User: The target is a DUF1798 family protein from Bacillales.

Target sequence: MVNENSLLQMTELLLEYVEISDSRYKKAKELGEKGDFYNEVKPFADDVKSINDRWKEEAREWISIHKPRNLYSQQIESAAEHIEMVSIQAFFPETSRTRFINYVNSAVYVLKQLMILLSEEKKGT

Starting nanobody, numbered sequentially: QVQLQESGGGLVQAGGSLRLSCAASRSDVRFITMNWYRQPPGMQRELVATISRAGREKYADSVKGRFTISRDRARNTVYLQMNSLKPEDTGVYYCNAIDIDPARGENLEYWGQGTQVTVSS

A model of the two together, with the target as the first chain:
């Protein structure tokens, strides 16, 4: 069984990480400064990955059980991929602006949709 | 396995300040949330402030602008800076941390023993 409180907490944390990635990318682009791999990039990416991998599996399981009309497992898998990518790419000014923004927006949409669905399920019980 | 220890409580005059600390017994645990709760005399424990692993801070309305939560990631320690203290802030302050069991996807919740804060008029 999926623990919905745990899933909600991970979803909220991932949204925070994506927002930090977006902010960090703007800084990287503005200043032209890439992140230091050992002191900045790797620690951040590892933090994200430790939650993102578990989130993906539990979110997919939740969807398989509850079968919501407006959120599918493929969207979870794509979001997990985009979250991982932006958590690293945010530190490099050479990252394509259009591609980065698209990944951020796609991830944010999925994360927010899942948060809404989890909040609705909690209310219905 | 993991123990939380609060310190920094005491008696303070209204308008004063205190800084609470909560140290985890292990520095290698990356909690997803660390929180401060308080239990006023004769009342239920209530959430005061929270800090996520990503750094987002949230505060109870009653303490906004007066209390600040912060974290020393290297020492796995969370702090609560309490300014402009009021008698209503009197209570036992508890540190709380949440982790996720990688094997089960369950929350592991840890509580400290508490530290008394008394704010006199």
């Amino acid at each position: 069984m999926v623990n919905e409180n745990s899933l909600l907490q991970m979803t909220e944390l991932l949204l925070e990480y994506v927002e930090i990635s977006d902010s960090r990318y703007k800084k990287a682009k503005e200043l032209g400064e890439k992140g230091d791999f050992y002191n900045e990039v790797k620690p951040f990416a590892d933090d994200v990955k430790s939650i993102n991998d578990r989130w993906k599996e539990e979110a997919r399981e939740w969807i398989s059980i509850h079968k919501p009309r407006n959120l599918y497992s493929q969207q979870i898998e794509s979001a997990a991929e985009h979250i991982e990518m932006v958590s690293i790419q945010a530190f490099f000014p050479e990252t394509s602006r259009t591609r980065f923004i698209n990944y951020v927006n796609s991830a944010v949409y999925v994360l927010k949709q899942l948060m809404i669905l989890l909040s609705e399920e909690k209310k219905g019980t | 396995q993991v123990q939380l220890q609060e310190s920094g409580g005491g008696l303070v005059q209204a308008g004063g300040s205190l800084r609470l600390s909560c140290a985890a017994s292990r520095s290698d645990v990356r909690f997803i949330t660390m929180n401060w709760y308080r239990q006023p005399p004769g009342m239920q424990r209530e959430l005061v402030a929270t800090i996520s692993r990503a750094g987002r801070e949230k505060y109870a309305d009653s303490v906004k602008g007066r209390f600040t939560i912060s974290r020393d990631r290297a020492r796995n320690t969370v702090y609560l800076q309490m300014n402009s203290l009021k008698p209503e802030d009197t209570g036992v302050y508890y540190c709380n941390a949440i982790d996720i069991d990688p094997a089960r996807g369950e929350n592991l919740e840890y509580w400290g023993q508490g530290t008394q804060v008394t704010v006199s008029s």

Reply: All structures here, and all verdicts on whether binding rises, falls or holds, are computed rather than measured.

User: The first step is R104→T/N107→S in the binder's CDR3. What happens?

Reply: The pair outperforms the start in silico and becomes the working design. The shorter S107 keeps the hydrogen bond to target Q9 but gives up N107's bond and packing with target S6. T104 only grazes target R54 and E58, and the backbone bond to R54 passes from binder D101 to A103. Removing a positive charge near R54 may help, though neither substitution is tested alone.

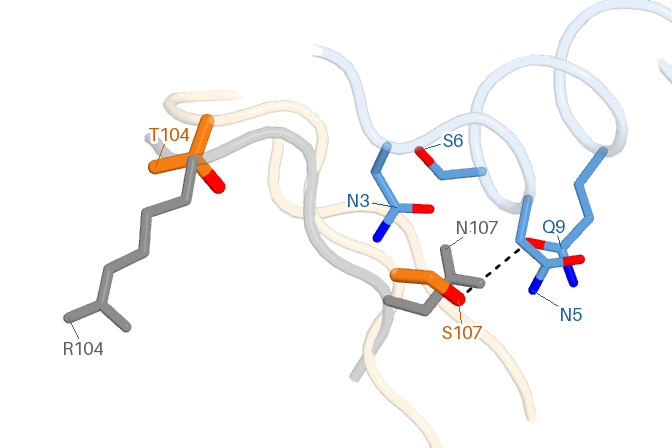
N107→S and R104→T near target N3, N5, S6 and Q9, with old side chains gray, new ones orange and target residues blue. These views use one predicted model apiece and draw its polar contacts as dashes; only those that persist from model to model count as bonds in the text.

User: What about S52→T/A103→E/L108→Y?

Reply: Predicted binding is weaker. In CDR2, T52 keeps the hydrogen bond to target E16 and adds packing against it. In CDR3, E103 retains the backbone bond to target R54, and position 108 has no lasting contact either way. Binder R73 even gains a salt bridge to target D47, so the contacts don't explain the loss.

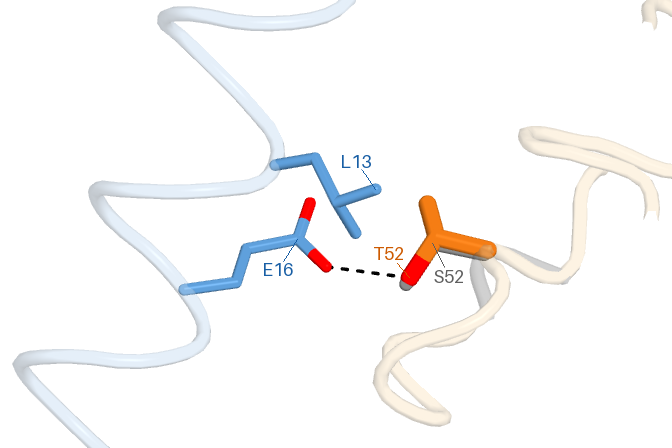
S52→T beside target L13 and E16.

User: And A103→E alone?

Reply: It ranks lower than the working design. Glutamate might seem a natural partner for target R54, but it forms no salt bridge, only the backbone bond that alanine already makes.

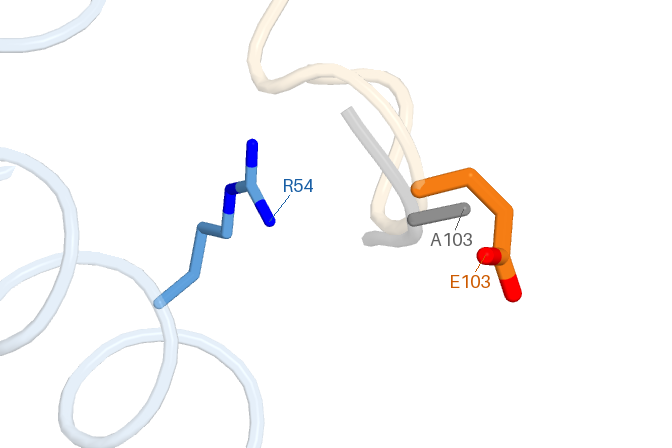
A103→E with target R54.

User: How does V29→F/R53→P/I98→N fare?

Reply: The modelled interface deteriorates. R53 in CDR2 lies against target L13 and I51 and hydrogen-bonds to Y17, S50 and the D47 backbone; proline keeps only the L13 contact. Binder F31 settles against target D47, S50 and I51, while binder I32 leaves target Q9 and L13, and binder I100 leaves target S6. F29 in CDR1 makes no stable contact, and position 98 in CDR3 still just brushes target Q9. Losing the arginine's bonds could be the cost, but the effects aren't separated.

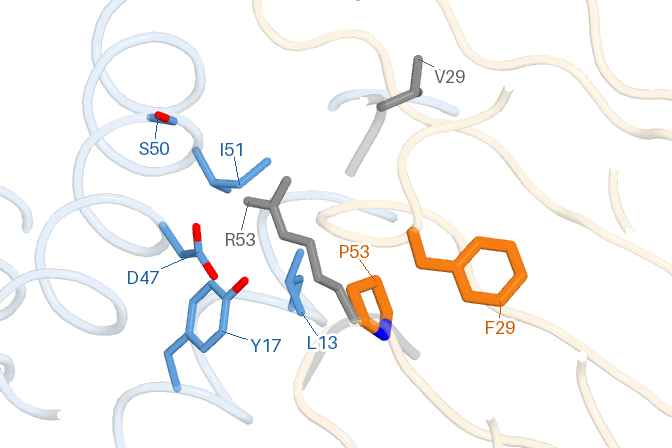
R53→P and V29→F, with target L13, Y17, D47, S50 and I51.

User: What does I98→N do by itself?

Reply: It brings a large predicted loss. The binder shifts, position 98 loses its faint touch on target Q9, and binder I32 comes off target Q9 and L13. Binder R53 swaps its bond to the target D47 backbone for a salt bridge and packing, and binder R73 reaches target P43. With so little direct contact, I98 may be supporting the loops in this design.

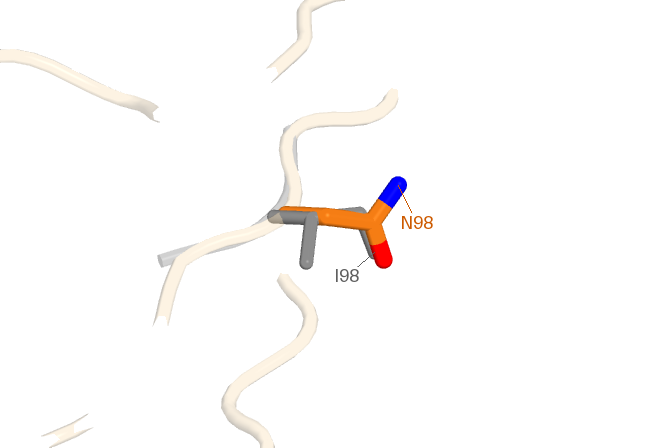
I98→N, with the old binder laid onto the new pose and no target residue close enough to draw.

User: And S52→T alone?

Reply: It underperforms in silico. Threonine preserves the hydrogen bond to target E16, and its extra methyl group allows packing there, yet the added contact brings no benefit. The reason isn't apparent.

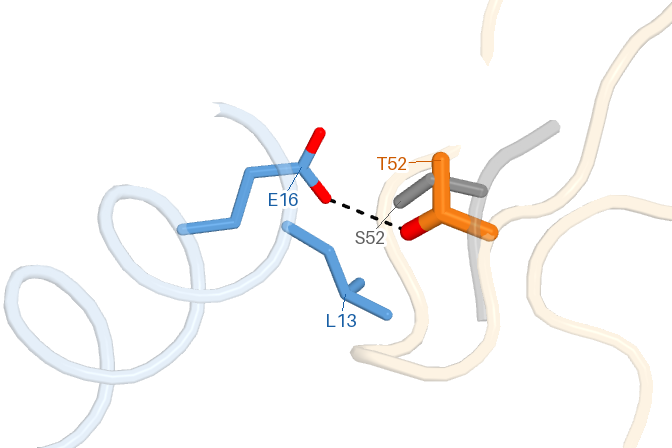
S52→T next to target L13 and E16.

User: What if S52→T/A103→E are combined?

Reply: Predicted binding is much weaker. The binder can't be placed reliably, so the fate of the bonds to target E16 and R54 is unknown. Each substitution is unfavorable alone, and their costs may compound.

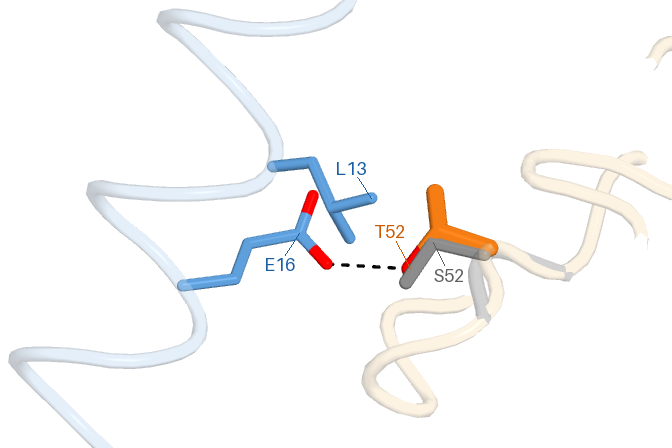
S52→T, shown with target L13 and E16.

User: How about S107→D?

Reply: This ranks far lower, with no dependable binding arrangement. S107 hydrogen-bonds to target Q9. Since both neutral serine and asparagine manage that bond, aspartate's negative charge is a plausible culprit.

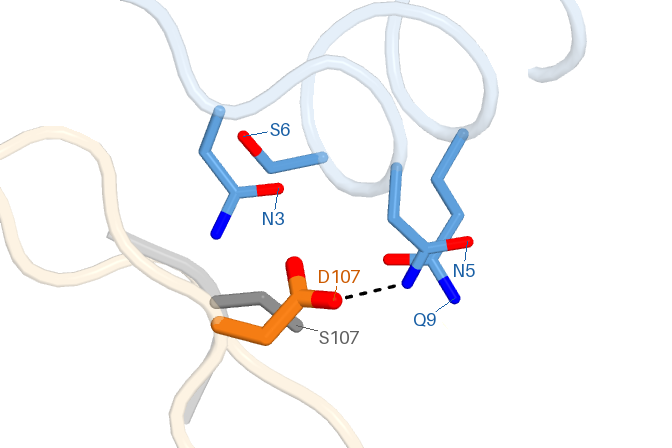
S107→D near target N3, N5, S6 and Q9.

User: What comes of R53→P/D99→P/A103→E?

Reply: A predicted gain, and all three enter the working design. P53 again keeps only the contact with target L13, while CDR1 takes up the vacated area: binder F31 rests on target D47 and S50, and binder R30 hydrogen-bonds to S50. Binder I32 loses target Q9 and L13, and binder I100 loses target S6. E103 keeps the backbone bond to target R54. P99, like the aspartate before it, makes no persistent contact but may stiffen CDR3. The other two substitutions have appeared in losing variants, which makes P99 interesting without isolating its effect.

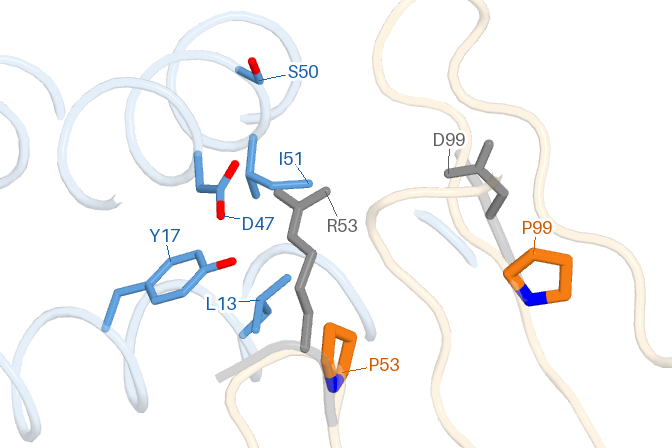
R53→P and D99→P, with target L13, Y17, D47, S50 and I51.

User: Next is V29→F/L108→Y.

Reply: The modelled interface improves, so both are carried forward. Neither position holds a steady contact with the target, before or after. The aromatic rings might brace CDR1 and CDR3, but the contacts offer no explanation.

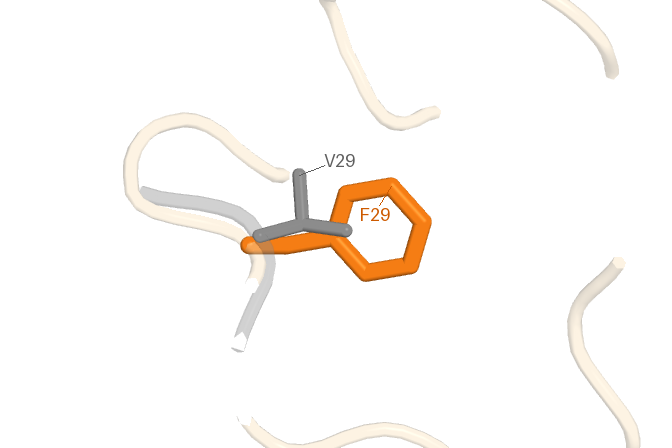
V29→F, with no target residue near enough to draw.

User: And S52→T/I98→V?

Reply: Predicted binding is about the same, and the working design stays as it is. T52 again adds packing to its hydrogen bond with target E16, while the smaller V98 skims target Q9 as isoleucine does.

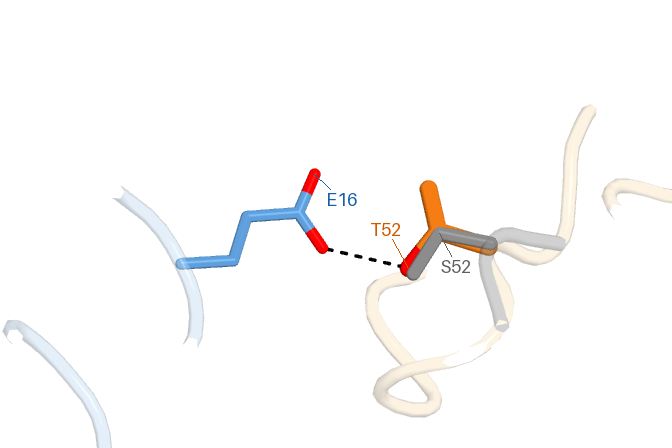
S52→T beside target E16.

User: What about P53→I/R56→I/T104→N?

Reply: The variant underperforms badly in silico and has no trustworthy placement on the target. It replaces P53, which sits on target L13, and T104, which lightly touches target R54 and E58. It also removes R56 from CDR2, where it lies along target E16 and forms a salt bridge with E19. Isoleucine cannot make that bridge, a possible cause among the three changes.

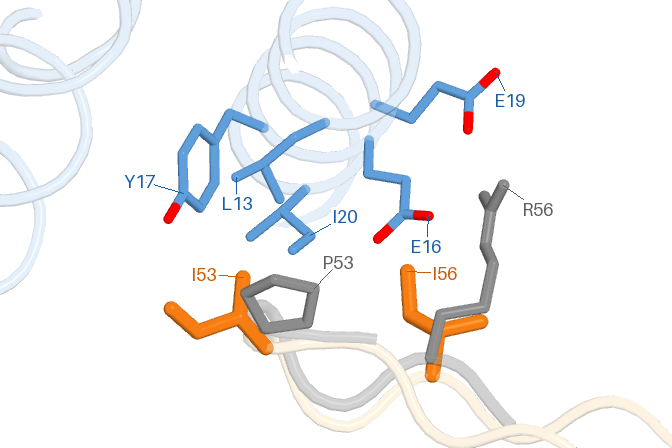
P53→I and R56→I laid onto the earlier design's pose, with target L13, E16, Y17, E19 and I20.

User: What does I98→N do on the current working design?

Reply: Here it ranks higher and is kept. Both side chains only graze target Q9, so direct contacts don't account for the gain. The same substitution caused a large predicted loss earlier; presumably the intervening changes, perhaps the adjacent P99, alter what the loop needs.

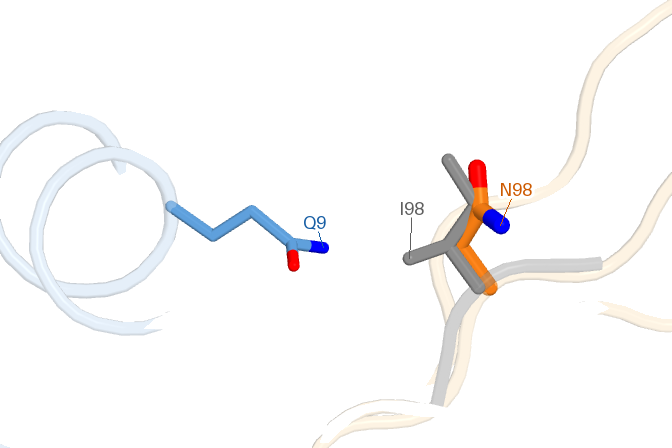
I98→N with target Q9.

User: And N98→G/I100→G/G105→N?

Reply: The predicted loss is large, and no reliable complex emerges. Glycine strips away the I100 side chain that lies against target Q9 and M10, and two new glycines could loosen CDR3. Asparagine might also disturb the backbone bond from binder G105 to target S6. Any of these could contribute.

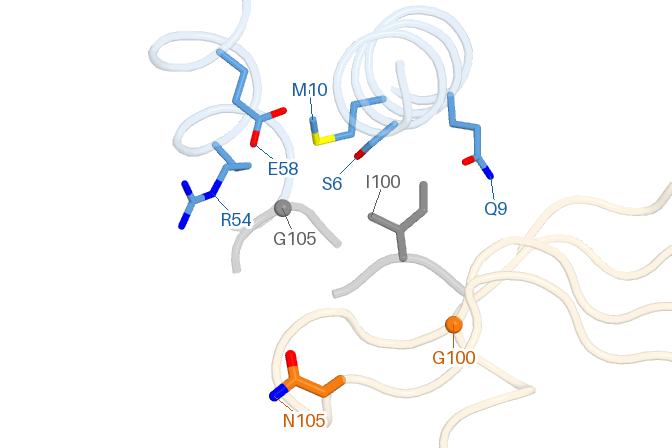
I100→G and G105→N laid onto the earlier design's pose, with target S6, Q9, M10, R54 and E58.

User: How does P53→M/E103→G do?

Reply: The modelled interface deteriorates sharply. Methionine reaches beyond target L13 to E16, Y17 and I20, with a backbone bond to E16, and G103 keeps the backbone bond to target R54. But the binder shifts: its R30 moves to target L13 and Y17, its I32 meets target Q9, and its F31 loses target D47, S50 and I51. The broader contact at 53 apparently can't make up for that rearrangement, though the glycine may share the blame.

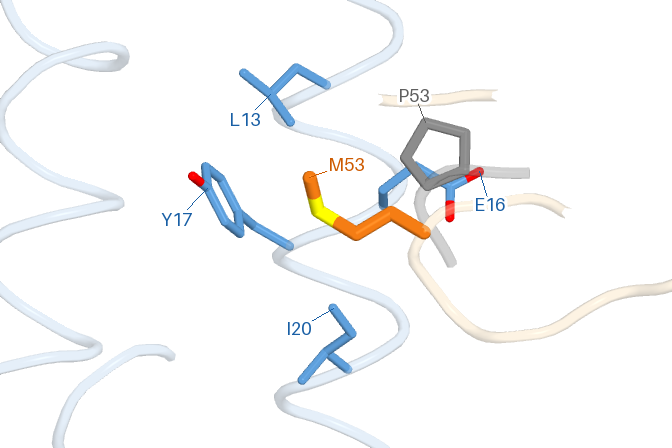
P53→M with target L13, E16, Y17 and I20, the old binder laid onto the new pose.

User: What about R56→K/G105→D/S107→D?

Reply: Predicted binding is far weaker. K56 preserves the packing on target E16 and the salt bridge to E19, so suspicion falls on CDR3. The backbone bond from 105 moves from target S6 to N3. Position 107, which by now rests on target S6, turns to N3 and N5, and binder P102 loses target I51. The aspartates seem to displace the loop, consistent with the earlier S107→D result.

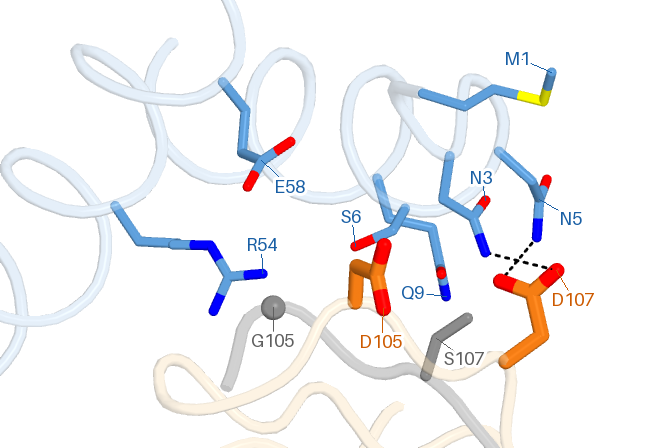
S107→D and G105→D, with target M1, N3, N5, S6, Q9, R54 and E58.

User: Which design is best overall?

Reply: The one carrying V29→F/R53→P/I98→N/D99→P/A103→E/R104→T/N107→S/L108→Y. It far outperforms the start in silico, and its interface is modelled with confidence.

Final sequence: QVQLQESGGGLVQAGGSLRLSCAASRSDFRFITMNWYRQPPGMQRELVATISPAGREKYADSVKGRFTISRDRARNTVYLQMNSLKPEDTGVYYCNANPIDPETGESYEYWGQGTQVTVSS

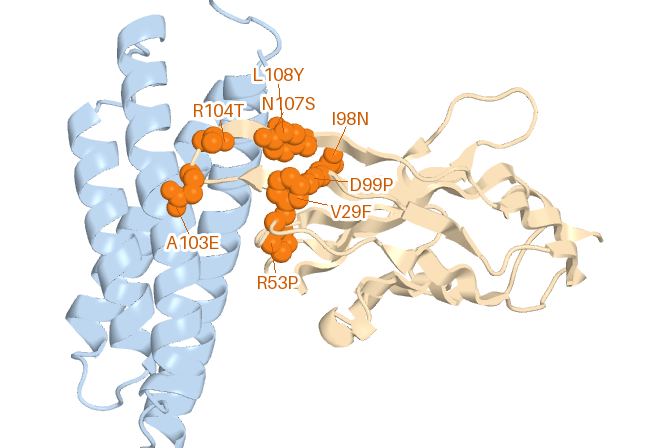
The whole final complex, with the target pale blue, the binder pale orange and side chains that differ from the start as orange spheres.

User: So what does this target want from a binder?

Reply: The predictions favor nonpolar side chains against its helices: binder F31 on target D47, S50 and I51, P53 on L13, A54 on Y17, I100 on Q9 and M10, and P102 on S50 and I51. Positive charges meet its acids, with binder R30 pairing with target D47 and binder R56 with target E19. A small hydroxyl side chain at binder 52 suits target E16. CDR3 bonds through its backbone, from 102 and 103 to target R54 and from G105 to target S6, with a small neutral residue at 107 alongside.

They disfavor aspartate at 107 and give no reason to prefer threonine at 52. Replacing G105, removing the I100 side chain, neutralizing 56 or swapping P53 for a larger nonpolar residue also looks risky, though each is seen only in combination. Extra contacts alone don't ensure a predicted gain, and positions such as 98 need judging afresh whenever the surrounding loops change.